Designing a nanobody against a bacterial flavin-nucleotide-binding protein

The target is a bacterial flavin-nucleotide-binding protein, or possibly one domain of it: MRRKEFEVRKKDQIEDVLKTAEVGYLAFNGPDGWPRITPLNFVYDGRVLWHGAIAGERFECLKADPRATFSAVGLYRYLPSHLASEENATSATAAFKSVLVRGRCRVIEDAEEKCAILNQIMAKYQPEGRYRKVSPQESIYSKVLLATGVYALTPEEMVGKFKFAQNKSEEDRRKIAAKLKEKGGPVDWIVAEEILKTLS

The starting binder is a nanobody (VHH): QVQLQESGGGLVQAGGSLRLSCAASGYFIRYLLNGWYRQAPGKEREFVAAIVSPGDIAYADSVKGRFTISRDNAKNTVYLQMNSLKPEDTAVYYCAAGYRPSLEPDYWGQGTQVTVSS

A model of the two together, with the target as the first chain:
Amino acid sequence: MRRKEFEVRKKDQIEDVLKTAEVGYLAFNGPDGWPRITPLNFVYDGRVLWHGAIAGERFECLKADPRATFSAVGLYRYLPSHLASEENATSATAAFKSVLVRGRCRVIEDAEEKCAILNQIMAKYQPEGRYRKVSPQESIYSKVLLATGVYALTPEEMVGKFKFAQNKSEEDRRKIAAKLKEKGGPVDWIVAEEILKTLS
Amino acid sequence: QVQLQESGGGLVQAGGSLRLSCAASGYFIRYLLNGWYRQAPGKEREFVAAIVSPGDIAYADSVKGRFTISRDNAKNTVYLQMNSLKPEDTAVYYCAAGYRPSLEPDYWGQGTQVTVSS
Repeated sequence: MRRKEFEVRKKDQIEDVLKTAEVGYLAFNGPDGWPRITPLNFVYDGRVLWHGAIAGERFECLKADPRATFSAVGLYRYLPSHLASEENATSATAAFKSVLVRGRCRVIEDAEEKCAILNQIMAKYQPEGRYRKVSPQESIYSKVLLATGVYALTPEEMVGKFKFAQNKSEEDRRKIAAKLKEKGGPVDWIVAEEILKTLS
Repeated sequence: QVQLQESGGGLVQAGGSLRLSCAASGYFIRYLLNGWYRQAPGKEREFVAAIVSPGDIAYADSVKGRFTISRDNAKNTVYLQMNSLKPEDTAVYYCAAGYRPSLEPDYWGQGTQVTVSS
């Protein structure tokens, strides 16, 4: 990463983003040399896990070349320029936590493991329940389990980019944090504290 | 329509503990940006704590180390564990939530009174 002050390599910090983010983006190679990118609902358990079609372009591309990069953004707040300067537009930036996961994809074929992963996905996106647990022994799921693929990206490298105005002067960081705390919502307070942590 | 209902307030002696709960209905708290605020008599409402995720939490300086915010998505509930309470913590505590990170909270609870006696 060109800007080392934004780089995060601590596993627990990267994993928090992966466990919390609603949507991630899977990038993979196409046969024509153009990159592909698709949004995913996903869960993370040491692997990036999702479900999808057992046919189509993504399926075929990943079968031909299993290498992929996965990205997700967690905490995000645009920082308008007037938080630091009433005149200079170049003061505008964003505060965010993002992660990049590089690795190889594979199909999960074991019926029990597929169902366990599908239940993890349900628990993330529908934690209130109100559905019959997915199981190979439940007849209501027999057709859909045959038609649904479950996939895993095994991480080979993970890196975070956490930007909290580290590239700005200490004076500007203090101004931005103070302004965010004025009438700010929950994210503004969290971002303000993250900015202040960069001063020590 | 999101509705927030606080509970767990009351009278406690200095040094004691209380746990506030905020139950959400009409939507799921996993999609909300959650916080606790408080307002003492004659003072403006002030920030107490916020949570977006287990790794994205903030506290006001006056409560750091004494208060812990947490969230249970399955129960659709946010908690504020308040330890080592001081008379200065006496206030009405409000649960707040919003969908947009850059704005004041969209939704507020009715408030729950916390009174800390010497």

The site includes the target's helical D16, K19, T20, K124 and Y125, loop residues E22 and P127, strand residues L75 and K97, and a helical stretch from P186 to E194. Numbering is sequential along each chain, with no antibody scheme. All structures and outcomes here come from computer prediction, and none has been confirmed by experiment.

Each mutant is compared with the working design, the best so far. Mutations are always in the binder, and because they come in groups, explanations are inferences.

What happens with R30K in CDR1, P54I in CDR2 and P101H in CDR3?

The modelled interaction gets weaker. Binder R30 forms a salt bridge with target E22, hydrogen-bonds to the K124 backbone and lies against Y125 and P127, whereas lysine holds no lasting contact. H101 loses proline's contact with target V187, and I54 only grazes target D16. The binder also shifts position, so blame is hard to place. The starting design stays.

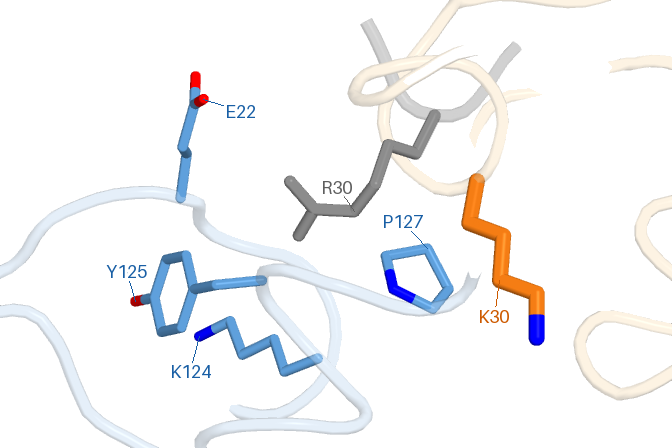
R30K is shown with target E22, K124, Y125 and P127, with the old side chain gray, the new one orange and the target's residues blue. Here and below, any dashes link polar atoms that lie close in one sampled model; the description keeps to bonds found in a majority of the models.

How do Y31F in CDR1 and L103S in CDR3 affect the complex?

They are predicted to improve binding. Binder Y31 merely brushes target E22 and Y125, and F31 makes no consistent contact in this model. Position 103 stays at the fringe of target G185 and D188 as either leucine or serine. The contacts do not explain the gain, but both mutations enter the working design.

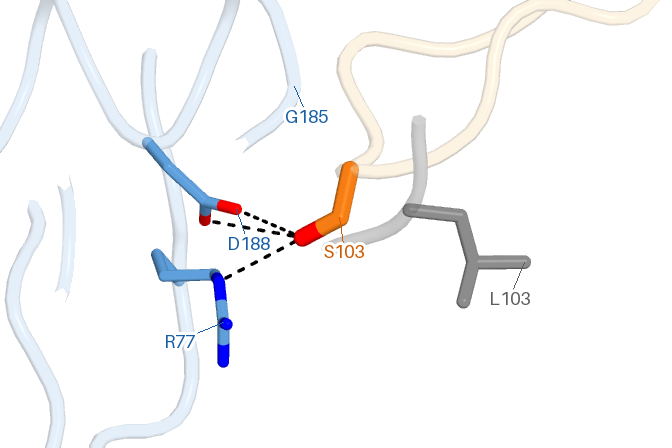
L103S is shown with target R77, G185 and D188.

What if CDR1 takes lysines, through R30K and L33K?

Predicted binding is about the same. Binder K30 trades a hydrogen bond to the target's K124 backbone for contact with P127. K33 rests on target P186 and V187 as leucine does, perhaps using the hydrocarbon part of its side chain. Neither mutation is kept.

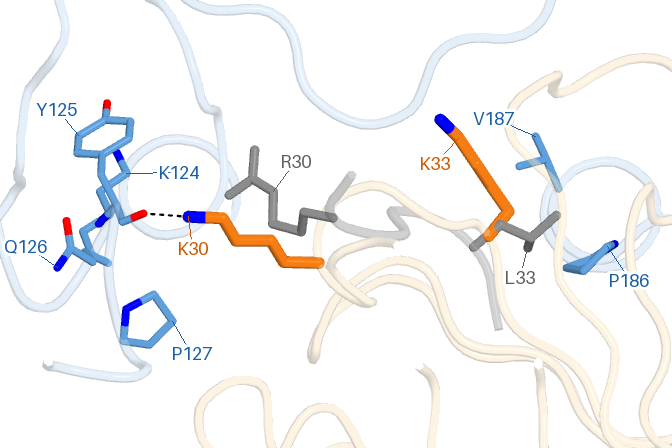
R30K and L33K are shown with target K124, Y125, Q126, P127, P186 and V187, with the old binder laid onto the new pose.

What comes of F28T in CDR1 with P105I in CDR3?

The modelled interaction gets stronger. Binder F28 has no stable partner in the working design, while the smaller threonine settles against target P127. Isoleucine at 105 keeps proline's contact with target P186 and may cover that nonpolar ring better. Either could be responsible, and both are carried forward.

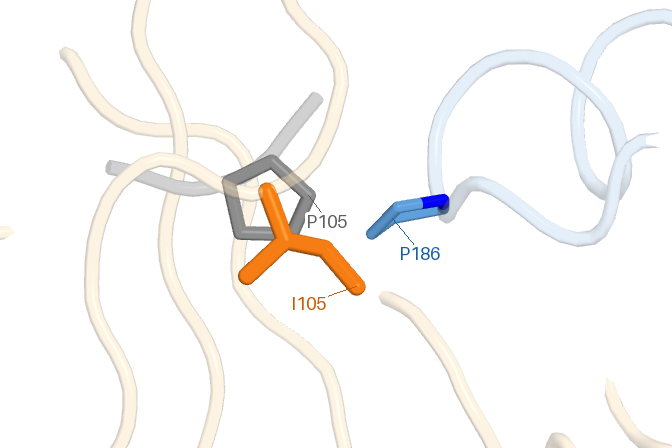
P105I is shown with target P186.

How does the binder fare with L33R in CDR1 plus S53P and D56E in CDR2?

This mutant is predicted to impair binding severely. Binder S53 hydrogen-bonds to target D16 and touches T20. Proline, which has no hydroxyl, does neither, and nearby binder G55 loses its backbone bond to D16. E56 retains the salt bridge to target K97 but leaves L75, while R33 still meets target V187. A disturbed CDR2 is a plausible cause, and the mutant is dropped.

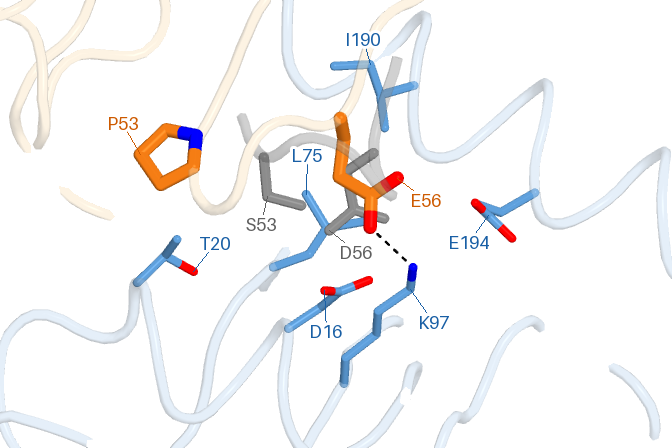
D56E and S53P are shown with target D16, T20, L75, K97, I190 and E194.

What about trimming side chains, with L32A in CDR1 and A58G in CDR2?

The modelled interaction is essentially unchanged. Binder position 32 has no regular target contact either way. Glycine at 58 gives up most of alanine's contact with target W189 and I190, but binder D61 gains a salt bridge to target K181, which may compensate. The working design stays as it is.

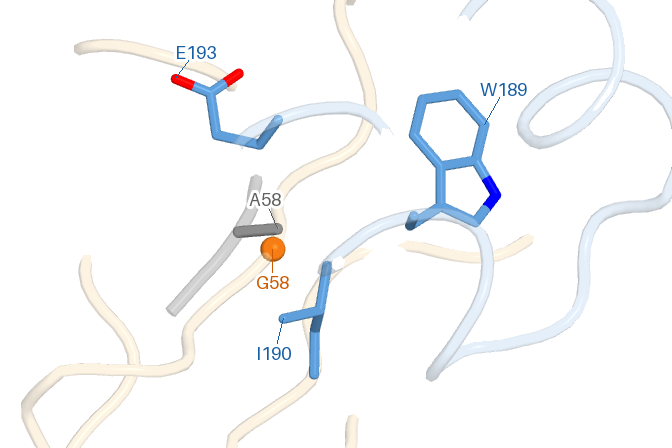
A58G is shown with target W189, I190 and E193.

What do R30Y in CDR1 and A50L in CDR2 do?

They are expected to hurt badly, and the binder can no longer be placed reliably. In the working design, binder R30 hydrogen-bonds to the target's K19 backbone and leans on K124, while A50 sits against target P186 and I190. A rigid ring or a bulkier leucine might crowd these spots, but there are no trustworthy new contacts to check. Neither is adopted.

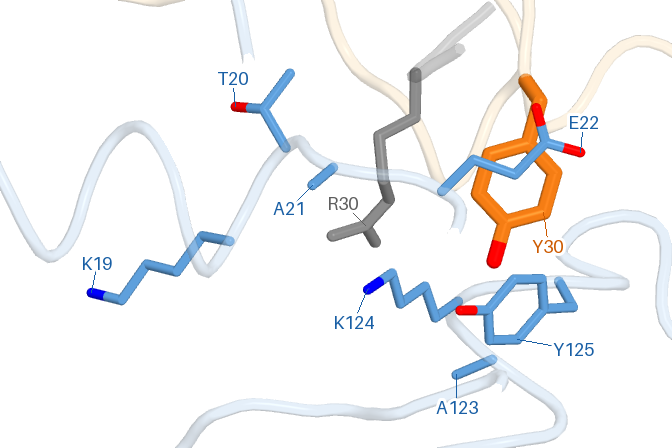
R30Y is shown with target K19, T20, A21, E22, A123, K124 and Y125, with the mutant laid onto the earlier design's pose.

What follows from F31W in CDR1 with V52I and P54Y in CDR2?

The mutant is predicted to weaken binding. Binder F31 by now nestles against target A21, E22, K124 and Y125, and the larger tryptophan keeps only E22 and Y125. I52 exchanges valine's contact with target L75 for V187 while holding I190. Y54, like proline, hardly reaches target D16. Poorer fit at 31 or 52 could explain the loss, and the mutations are discarded.

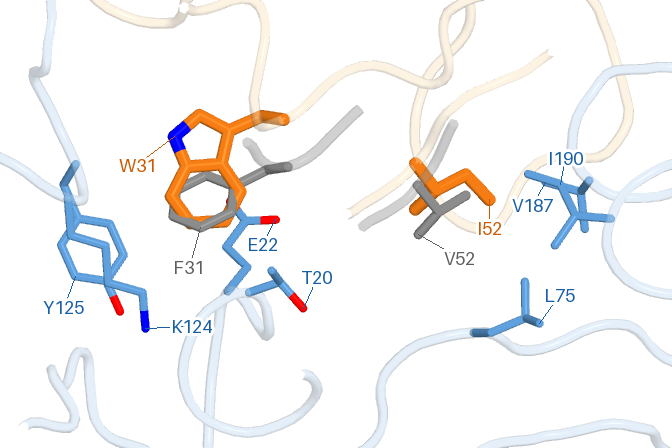
F31W and V52I are shown with target T20, E22, L75, K124, Y125, V187 and I190.

And if A50L is paired with R30E?

The modelled interaction gets weaker. Binder E30 loses arginine's contacts with target K19 and K124. L50 still touches target P186 and I190, but the binder moves, separating its L33, S53 and D56 from target V187, T20 and L75, respectively. Leucine may be pushing the surfaces apart, though the charge reversal could matter too. The working design is retained.

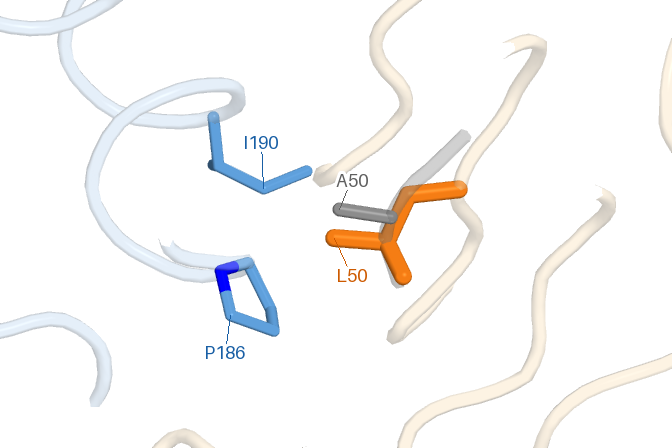
A50L is shown with target P186 and I190.

What is the effect of T28V in CDR1 with I51F and S53T in CDR2?

They are predicted to impair binding greatly, leaving no dependable placement of the binder. Before the change, binder T28 rests on target P127, I51 skims I190, and S53 engages D16 and T20. Threonine keeps serine's hydroxyl, but its extra methyl, or the ring at 51, might distort CDR2. With no reliable structure that remains a guess, and the mutant is set aside.

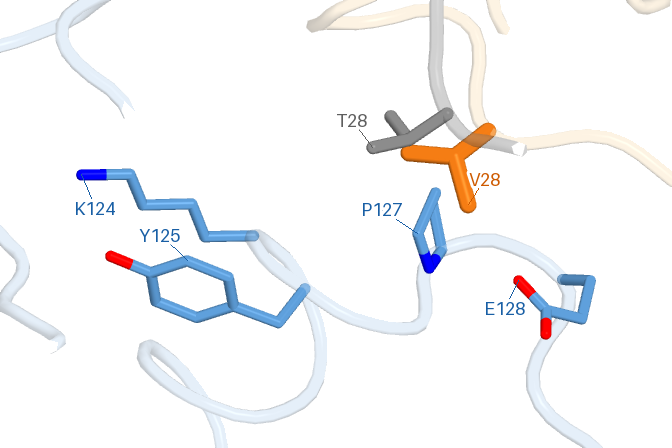
T28V is shown with target K124, Y125, P127 and E128.

Where do V52L and G55S in CDR2, with G98Q in CDR3, lead?

They are predicted to strengthen binding greatly. Binder L52 keeps target L75 and reaches T20 in place of I190. S55 preserves glycine's backbone hydrogen bond to target D16, adds a side-chain bond to that carboxylate, and bonds through its backbone to K97. Where G98 has no lasting contact, glutamine lies across target P186 and V187 and hydrogen-bonds to the V187 backbone. The new side chains appear to fill unused space and satisfy polar groups. No single one can be credited, and all join the working design.

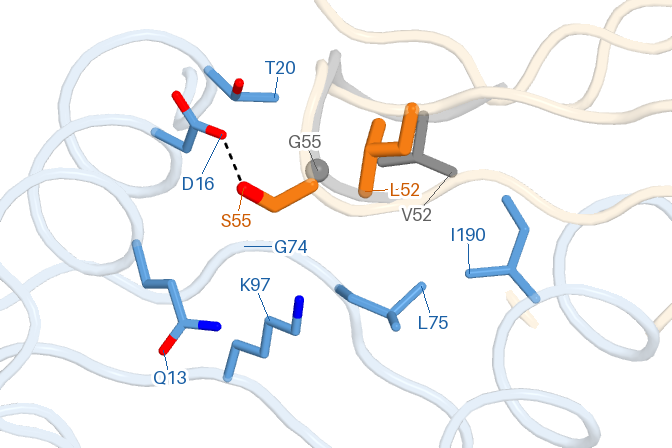
G55S and V52L are shown with target Q13, D16, T20, G74, L75, K97 and I190.

How do F31L in CDR1, P54S in CDR2 and P101I in CDR3 turn out?

The modelled interaction gets much weaker. Binder L31 loses target A21 and K124, just as tryptophan does, suggesting that phenylalanine's shape suits this patch. S54 hydrogen-bonds to target D16 where proline rests against it, but binder S55 loses its backbone bond to D16, so proline may help shape the loop. Position 101 stays free of persistent contacts. None is kept.

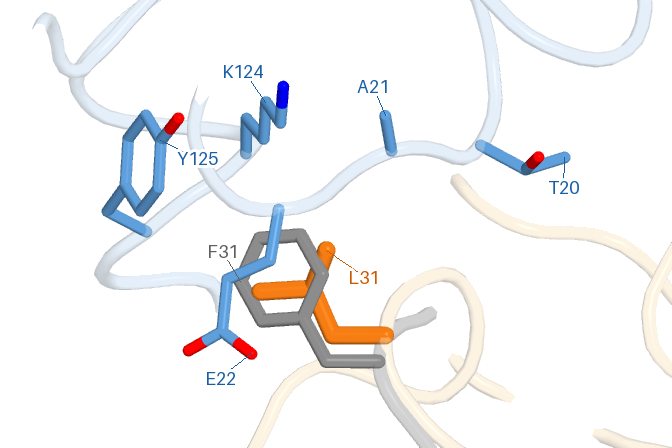
F31L is shown with target T20, A21, E22, K124 and Y125.

What changes with R30Q and N34I in CDR1 and S103F in CDR3?

Predicted binding holds about level. Binder Q30 loses the hydrogen bond to the target's K19 backbone and only brushes K124, and position 34 remains marginal to target P186. F103 gains contact with target R77 and Y78 and a backbone hydrogen bond to K183. Gains and losses may cancel, and the working design stands.

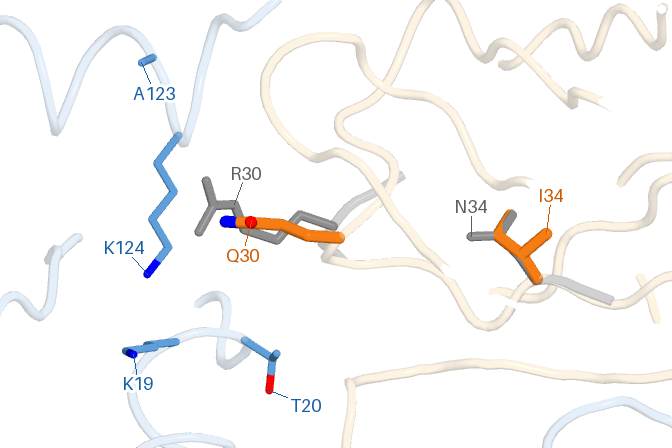
R30Q and N34I are shown with target K19, T20, A123 and K124.

What happens when CDR2 takes aromatic rings, through I51F and A58Y?

They are expected to hurt considerably. Binder Y58 gains a hydrogen bond to target E194 but loses alanine's contact with W189, and F51 finds no lasting partner. The salt bridge from binder K64 to target E193 disappears, as do the contacts of binder P54 with target D16 and binder D56 with target L75. The added bulk probably unseats the loop, and the mutant is not carried forward.

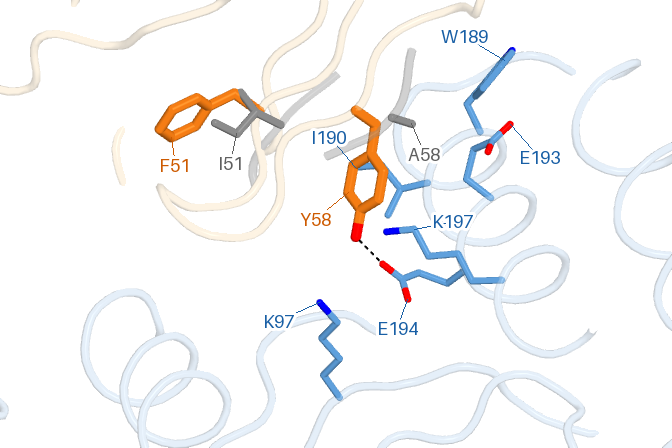
A58Y and I51F are shown with target K97, W189, I190, E193, E194 and K197.

What results from L52Q, S53F and D56I, all in CDR2?

They are predicted to weaken binding sharply. Binder I56 escapes aspartate's likely repulsion from target E194, but forfeits the K97 salt bridge and the L75 contact. Q52 keeps target L75 and loses T20. F53 touches target D16 and T20, yet binder P54 and S55 lose contacts with D16, suggesting that the ring displaces them. The mutations are rejected.

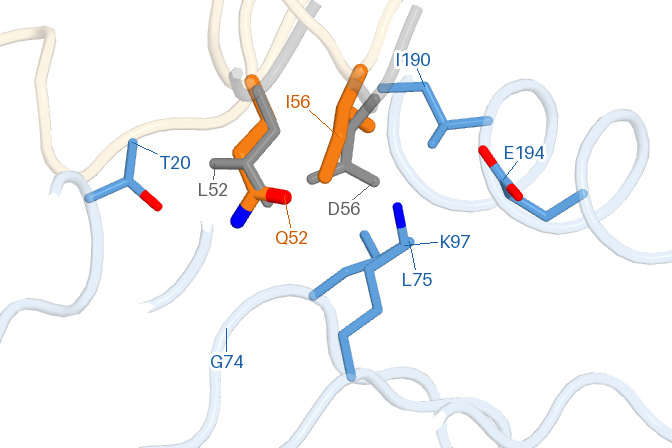
D56I and L52Q are shown with target T20, G74, L75, K97, I190 and E194.

The best design overall carries F28T, Y31F, V52L, G55S, G98Q, L103S and P105I. It has a confidently modelled interface and is predicted to bind far better than the start.

Its sequence is: QVQLQESGGGLVQAGGSLRLSCAASGYTIRFLLNGWYRQAPGKEREFVAAILSPSDIAYADSVKGRFTISRDNAKNTVYLQMNSLKPEDTAVYYCAAQYRPSSEIDYWGQGTQVTVSS

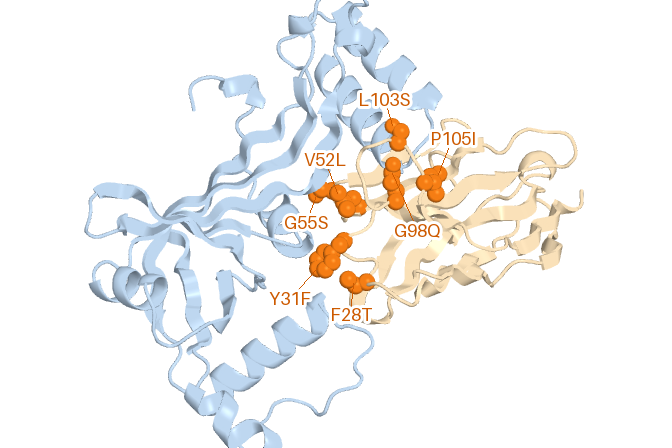
The whole final complex is shown with the target pale blue, the binder pale orange and the side chains that differ from the start as orange spheres.

What does this target want from a binder?

The predictions favor a closely fitted CDR2 against target D16, T20, L75 and K97. On the binder, that means leucine at 52, serine at 53, proline at 54, a small hydrogen-bonding serine at 55, and aspartate at 56 to pair with K97.

Along the target's P186 to I190 stretch, they favor mostly nonpolar cover from binder L33, F47 and I105, with small residues at 50 and 58. Binder Q98 and Y37 supply hydrogen bonds to the target's backbone, and binder K64 pairs with target E193. In CDR1, phenylalanine at 31 suits the patch around target E22 and Y125, and threonine at 28 meets target P127. Binder R30 appears replaceable by lysine or glutamine in some combinations, and position 103 seems tolerant.

The predictions disfavor mutants that add bulk at binder 50, 51 or 58, put tyrosine or glutamate at 30, or replace F31, S53, P54 or D56, although none of these changes is tested alone. A new hydrogen bond is not expected to be enough when neighboring contacts are lost along with it.